# A helical minibinder against Micrococcaceae cytidine deaminase

An arginine on a helix near the target's N-terminus is the most distinctive residue of this site, offering a long aliphatic stem and a positively charged tip. The target is cytidine deaminase from Micrococcaceae, and the binder is a 79-residue miniprotein that faces it with helices 2 and 3.

Target sequence: MPSQPRAQEDPAQIPVPEGGQEERIWSRLHAAATAALDNAYVPYSNFQVGAAALSSDGRLVSGCNIENAAYGVTLCAECSMLGQLFATGGGTLAHFLCLGRPVGGQAELITPCGRCRQLLYEHRGNPLRIKTARGVCSIDELLPDAFGPQNLERTGHREPAGPGPARAGARTLPETPARQSAQQEEEQDGNGGL

Starting binder: SLSAAQQLAIIARRLQGIEDEAPGLSLAQLVRRANALMDQLDWIEDNQPSEMTEEDARTFEDLANRLLDIYSEVDRRAQ

The two are predicted to dock like this:
């Protein structure tokens, strides 16, 4: 009679790993962001960033930062990732993470900068989950006062706008890629126009 | 349409190919191929979970763990 510890096999309920699909999504994104940051063009900062996301319809997209001597035209990793999202059909994002690494160093989860949070907010799914070093959070937690018409109001009273920018962004201006605010464009016939 | 067992068998053969070729693949090639297979596993879990026998579930778990090992290799190479 064998006295070895036997493998414990559950009865008829051998499951697909529970909660494992969400963990596998993060592993896919981490690997994609790792490969992307390895390709970053960062001769000026020496800080590589790779971003990866799963779209709401299941496409995996990624990007890396592409610096320029004229820093105003530098592409952040999130921007180049969004370029791939739209080049492959557009849509919204359901999961996102980004990694940063000094050249020759170790990659770490990083939180998107404020501009990049606005970019992600514009294209957020319902919901968009973001993995950070602090854990998984929503874009609303990272950008609780996201730009939009409602964010221009103060408690209890709407102030008259000065020369109102066109609704672009979150409401980001309308002549820009956002084509009308994330939640900013939910005014059509009740169809969200994000 | 393919059963869960048939899809798992296809994934297993392709995963073995990736594992055999891994030393010669770039990070981008490794990631692209592993993610395609993981996506197929996730599809089976979403759409055919009740069609898997106990043996199929063990095969699924084995393939998922082996794909996670590929991701660990990606991380190691990127260090």
């Amino acid at each position: 009679m064998p006295s070895q510890p036997r493998a414990q096999e559950d009865p008829a309920q051998i499951p697909v790993p529970e909660g494992g699909q969400e963990e596998r999504i993060w592993s896919r994104l981490h690997a994609a962001a790792t490969a992307a940051l390895d390709n970053a063009y960062v001769p000026y900062s020496n800080f590589q960033v790779g971003a990866a996301a799963l779209s709401s319809d299941g496409r995996l997209v990624s990007g890396c930062n592409i610096e320029n001597a004229a820093y105003g035209v530098t592409l952040c990793a999130e921007c180049s990732m969004l370029g791939q999202l739209f080049a492959t059909g557009g849509g919204t994002l359901a999961h996102f993470l980004c990694l940063g690494r000094p050249v020759g160093g170790q990659a770490e989860l990083i939180t998107p900068c404020g501009r990049c949070r606005q970019l992600l907010y514009e294209h957020r799914g319902n919901p968009l989950r973001i993995k950070t070093a602090r854990g998984v959070c929503s874009i609303d937690e990272l950008l609780p006062d996201a730009f939009g018409p409602q964010n221009l109001e103060r408690t209890g009273h709407r102030e008259p706008a000065g020369p109102g920018p066109a609704r672009a962004g979150a409401r980001t201006l309308p002549e820009t890629p956002a084509r009308q605010s994330a939640q900013q464009e939910e005014e059509q016939d009740g169809n969200g126009g994000l | 349409s393919l059963s869960a067992a048939q899809q798992l068998a296809i994934i297993a053969r392709r995963l073995q190919g990736i594992e055999d070729e891994a030393p010669g693949l770039s990070l981008a090639q490794l990631v692209r191929r592993a993610n395609a297979l993981m996506d197929q596993l996730d599809w089976i879990e979403d759409n055919q979970p009740s069609e898997m026998t106990e043996e199929d579930a063990r095969t699924f778990e084995d393939l998922a763990n082996r794909l996670l090992d590929i991701y660990s290799e990606v991380d190691r190479r990127a260090q």

Every structure and binding outcome here is computed, not measured. Each mutant is built on, and compared with, the best design so far, which we call the reference.

The arginine is target Arg28. At the start, binder Asn35, Met38, Asp39, Asp42 and Tyr71 surround it, and target Arg24 lies one helical turn away.

## 1. Gln79 to Asp

Replacing the binder's last residue, Gln79, with Asp leaves computed binding about the same. The glutamine lies against target Gln106 and hydrogen-bonds to it, whereas the shorter aspartate only grazes it. Other contacts rearrange without net benefit, so this terminal hydrogen bond seems dispensable. The starting design remains the reference.

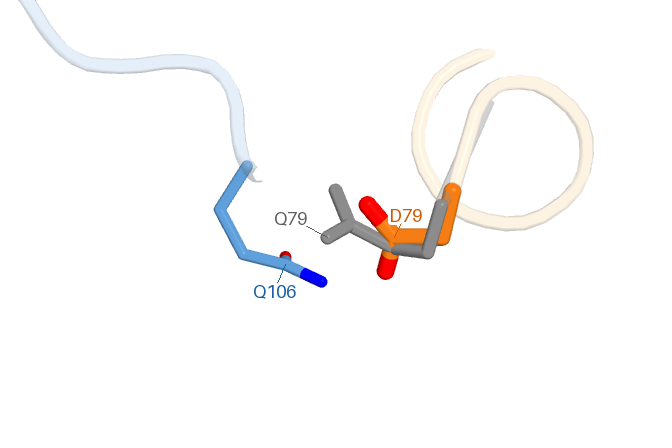
Gln79 to Asp beside target Gln106, with the old side chain gray, the new one orange and target residues blue. Dashes in these pictures mark polar contacts in a single prediction; the text goes by what most predictions agree on, which may be fewer bonds.

## 2. Asp42 to Ser

Asp42 to Ser, in helix 2, makes little difference to predicted binding and is not kept. The aspartate forms salt bridges with target Arg24 and Arg28 and rests against Gln21, while serine makes no lasting contact. The contacts would suggest a loss, but exposed ion pairs may barely repay the cost of shedding their water.

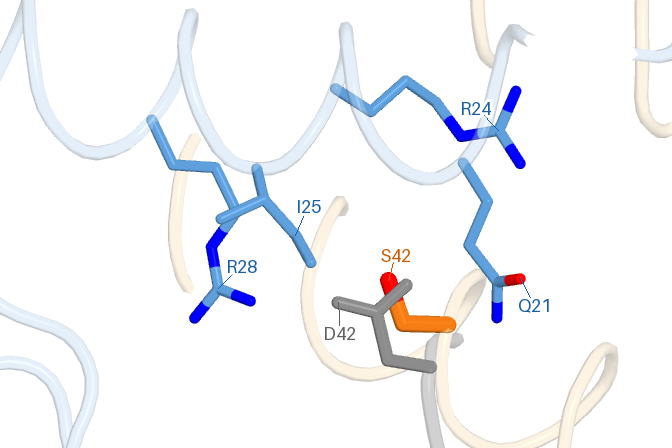
Asp42 to Ser, with target Gln21, Arg24, Ile25 and Arg28.

## 3. Leu27 to Met

With Leu27 changed to Met, computed binding goes up. Leucine, early in helix 2, hardly reaches target Ala35 and Asp38; methionine settles against both, probably because its unbranched chain extends farther. The binder also shifts: its Val74 meets target Ala31 and its Asp75 hydrogen-bonds to target Thr34, while its Val31 leaves target Ala35. This mutant becomes the reference.

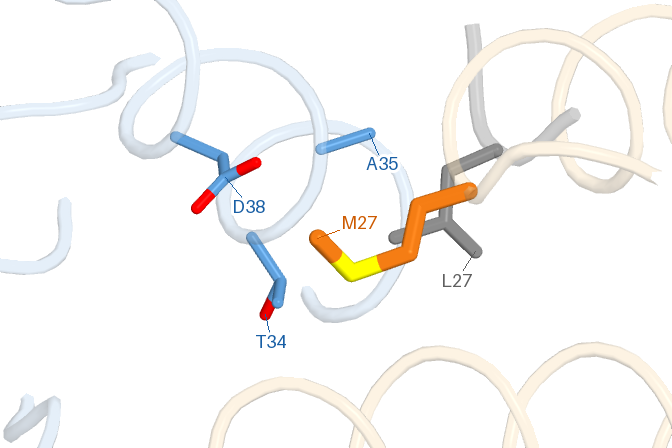
Leu27 to Met, with target Thr34, Ala35 and Asp38.

## 4. Asp75 to Ser

Computed binding holds steady when Asp75, in helix 3, becomes Ser. Aspartate leans on target His30 and hydrogen-bonds to it and to Thr34. In a shifted pose, serine keeps only the bond to His30, which suggests that a small polar group is enough here. The reference retains Asp75.

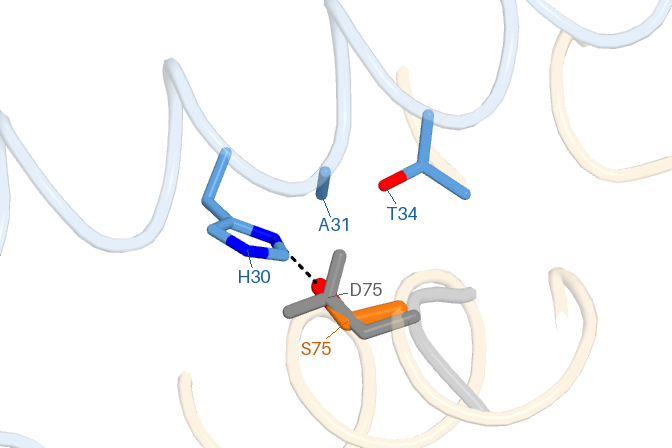
Asp75 to Ser near target His30, Ala31 and Thr34, with the old binder laid onto the new pose.

## 5. Met38 to Val

Met38 to Val gives a poorer predicted binder, so methionine stays. Both side chains sit against target Arg24 and Arg28. With valine, however, binder Asp42 loses its salt bridge to Arg28, although binder Glu45 picks up target Val16. Since Asp42 was replaceable, the likelier cause is valine itself: short and β-branched, it may cover the arginine stems less well, and it is less suited to a helix.

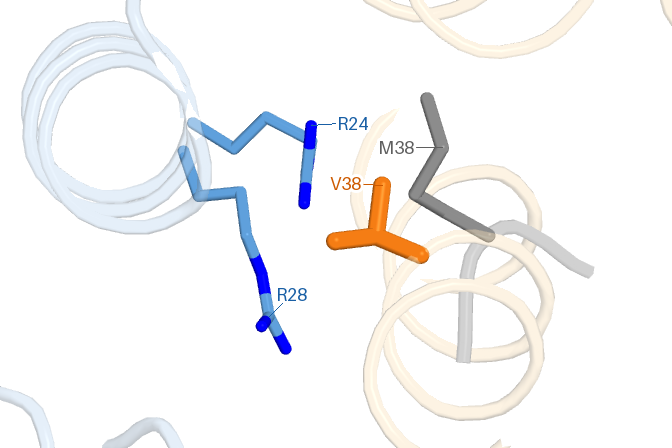
Met38 to Val, with target Arg24 and Arg28.

## 6. Arg32 to Phe

The Arg32 to Phe mutant is neither a better nor a poorer predicted binder. Neither side chain holds a steady contact with the target from this helix 2 position, which probably explains why trading a charge for an aromatic ring matters so little. The reference is unchanged.

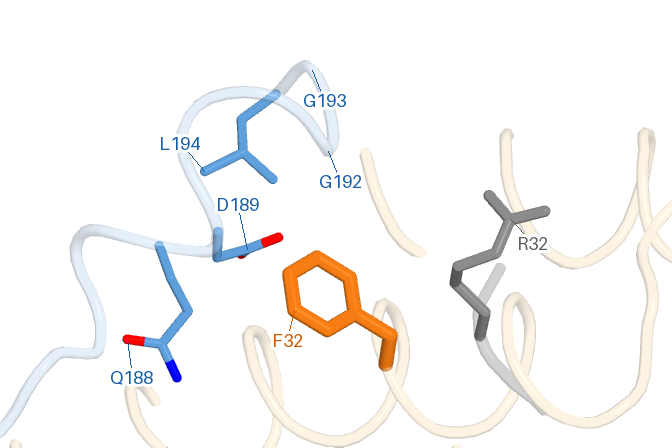
Arg32 to Phe, with target Gln188, Asp189, Gly192, Gly193 and Leu194.

## 7. Asn35 to Trp

Changing Asn35 to Trp sends computed binding sharply down. The asparagine, in helix 2, hydrogen-bonds to target Arg28. With tryptophan the binder cannot be placed reliably, so there are no new contacts to interpret. Plausibly the indole is too bulky for the space beside the arginine. The replacement is dropped.

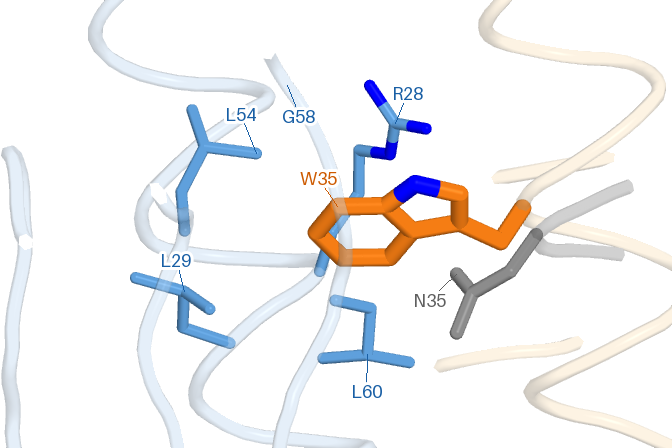
Asn35 to Trp, with target Arg28, Leu29, Leu54, Gly58 and Leu60.

## 8. Ala78 to Gly

Ala78 to Gly yields a better predicted binder and a new reference. At the end of helix 3, either residue hydrogen-bonds through its backbone to target Arg101, so that contact does not explain the gain. The pose shifts, and glycine's backbone freedom may let the helix end sit more comfortably.

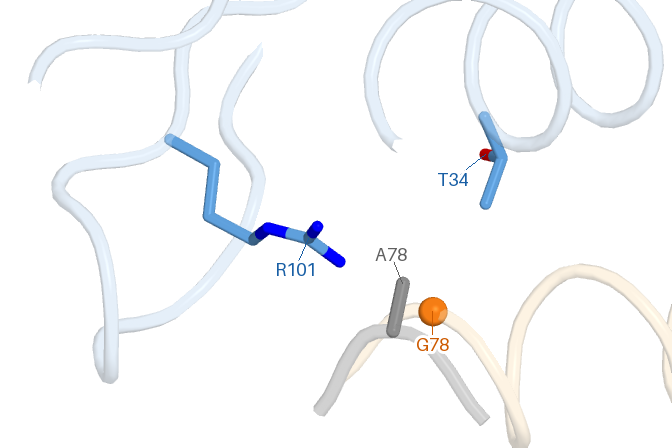
Ala78 to Gly, with target Thr34 and Arg101.

## 9. Glu45 to Asp and Pro49 to Glu

Glu45 to Asp together with Pro49 to Glu, both late in helix 2, brings computed binding down. Glu45 hydrogen-bonds to target Gln21 and pairs with target Arg24; aspartate, one methylene shorter, holds neither, and the binder shifts. Glu49 only brushes target Met1, where proline had no regular partner. Lost reach at position 45 is a reasonable explanation, but the replacements are not tested separately. Neither is kept.

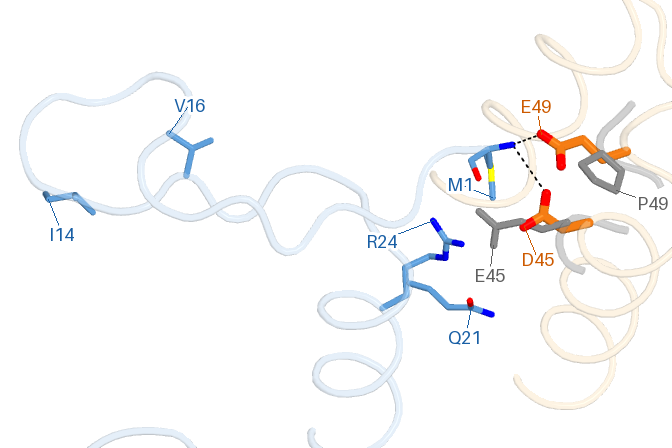
Glu45 to Asp and Pro49 to Glu, with target Met1, Ile14, Val16, Gln21 and Arg24.

## 10. Met27 to Ile and Met52 to Tyr

Combining Met27 to Ile with Met52 to Tyr makes a far poorer predicted binder, and the reference stands. Isoleucine keeps methionine's contact with target Ala35 but loses Asp38. In a binder loop, Tyr52 skims target Ile14, whereas Met52 had no stable contact. As with leucine, a branched chain at position 27 seems to fall short, though the tyrosine may share the blame.

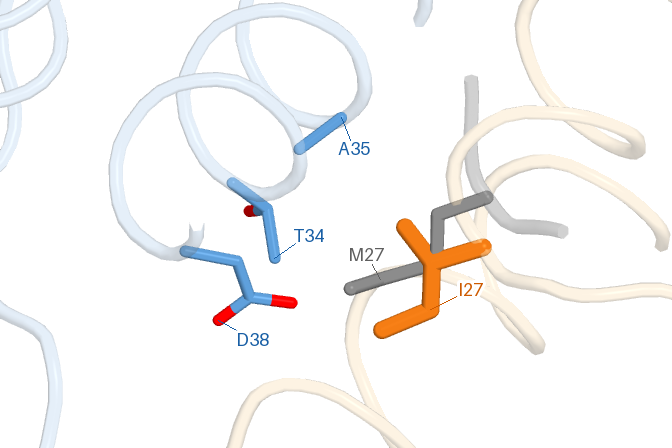
Met27 to Ile, with target Thr34, Ala35 and Asp38.

## 11. Gln7 to Arg and Asn35 to Asp

When Gln7 becomes Arg and Asn35 becomes Asp, computed binding goes up. Position 7, in helix 1, has no steady target contact in either form. At position 35, asparagine's hydrogen bond and packing with target Arg28 give way to a salt bridge, and the aspartate also rests on target Leu60. Binder Asp46 adds a hydrogen bond to target Gln21.

Aspartate offers a complementary charge at nearly the same size, making it the likelier contributor, although no mutant isolates it. Both replacements enter the reference.

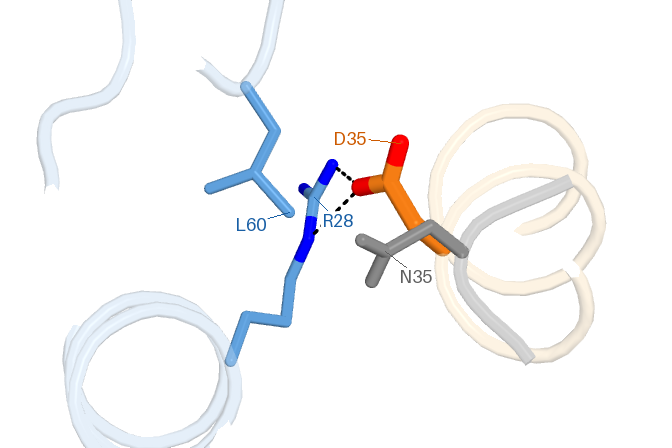
Asn35 to Asp, with target Arg28 and Leu60.

## 12. Phe60 to Gln and Glu61 to His

Phe60 to Gln plus Glu61 to His, neighbours in helix 3, lowers computed binding. Phe60 lies against target Arg24 and Glu61 makes glancing contact with target Glu18, while neither new residue engages the target. Removing the ring from the arginine is probably the greater cost, though the pair leaves that open. Both are set aside.

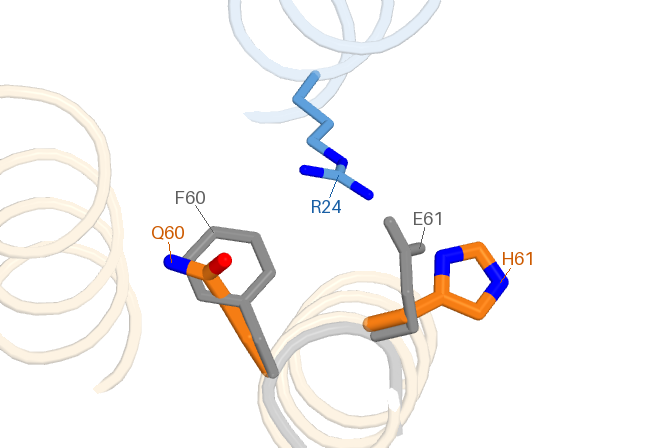
Phe60 to Gln and Glu61 to His near target Arg24, with the old binder laid onto the new pose.

## 13. Ala28 to Lys and Asp35 to Tyr

With binder Ala28 changed to Lys and Asp35 to Tyr, computed binding falls steeply. In the reference, Ala28 just reaches target Ala35, and Asp35 engages target Arg28 and Leu60; the mutant has no dependable docked arrangement. This echoes the tryptophan result and suggests that position 35 cannot house a large ring, but the lysine could also interfere. Neither is carried forward.

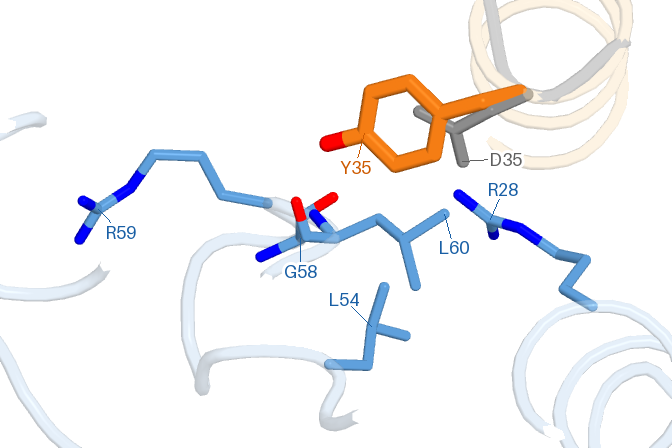
Asp35 to Tyr laid onto the earlier design's pose, with target Arg28, Leu54, Gly58, Arg59 and Leu60.

## 14. Ala36 to Pro and Ser72 to Ala

The mutant carrying Ala36 to Pro and Ser72 to Ala is a better predicted binder and becomes the reference. Neither position contacts the target consistently, before or after, although binder Phe60 now also meets target Pro17. The effect is presumably indirect. Alanine may steady helix 3, and proline, usually disruptive within a helix, may bend helix 2 usefully, but the contacts cannot tell us which matters.

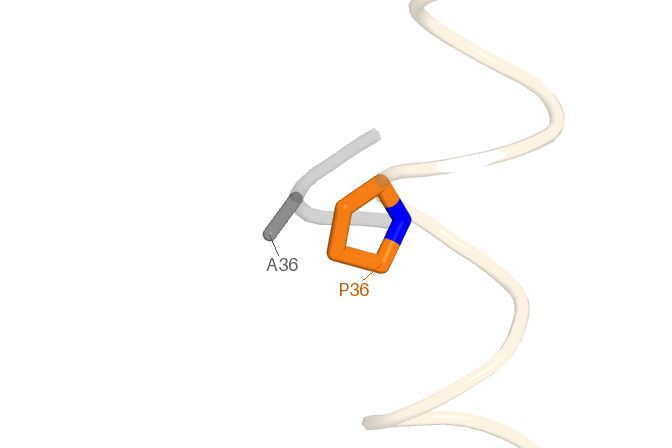
Ala36 to Pro, with no target residue close enough to be drawn.

## 15. Gln79 to Asn

Gln79 to Asn leaves predicted binding essentially level. In this reference, the glutamine only flanks target Arg101, Gly105, Gln106 and Ala107 loosely. Asparagine nestles against Gln106 and hydrogen-bonds to the backbone of Ala107. As with aspartate here, contacts at the presumably mobile chain end seem to count for little. Gln79 stays.

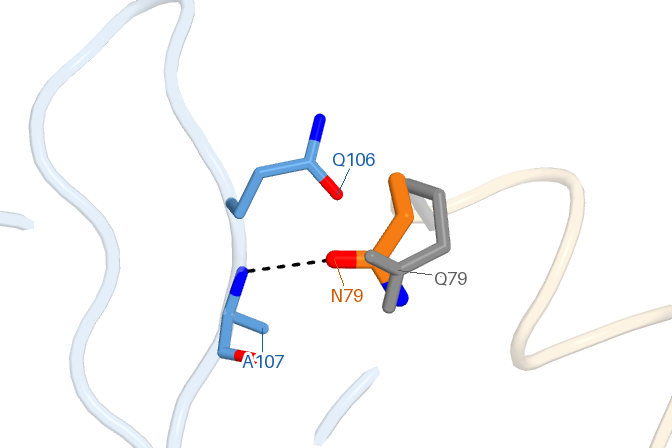
Gln79 to Asn, with target Gln106 and Ala107.

## The best design and what the target wants

Mutant 14 is the best overall, a far better predicted binder than the start, with a confidently modelled interface. It differs from the start by Arg7, Met27, Asp35, Pro36, Ala72 and Gly78.

Final binder: SLSAAQRLAIIARRLQGIEDEAPGLSMAQLVRRADPLMDQLDWIEDNQPSEMTEEDARTFEDLANRLLDIYAEVDRRGQ

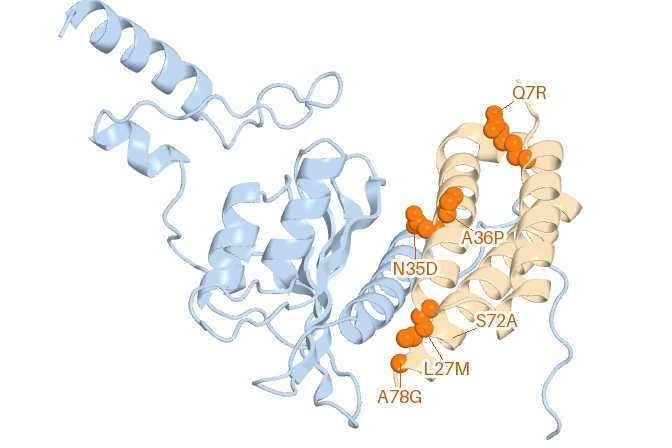
The final complex, with the target pale blue, the binder pale orange and side chains that differ from the start as orange spheres.

The predictions favor a binder that meets target Arg24 and Arg28 with both charge and nonpolar surface. That means a compact acid at position 35, methionine at 38 and, judging from paired replacements, a long acid at 45 and an aromatic ring at 60. Farther along the target helix, they favor a long, unbranched side chain at binder position 27 to reach target Ala35 and Asp38. Binder Val31, Tyr71 and Val74 cover the surface around target Ala31, though they are never varied.

Glycine is preferred at binder position 78, and Pro36 with Ala72 is supported only as a pair. Positions 32, 42, 75 and 79 tolerate the replacements tried. The predictions argue against β-branched residues at 38 and probably 27, against stripping away the partners of target Arg24 at 45 and 60, and above all against a bulky aromatic at 35.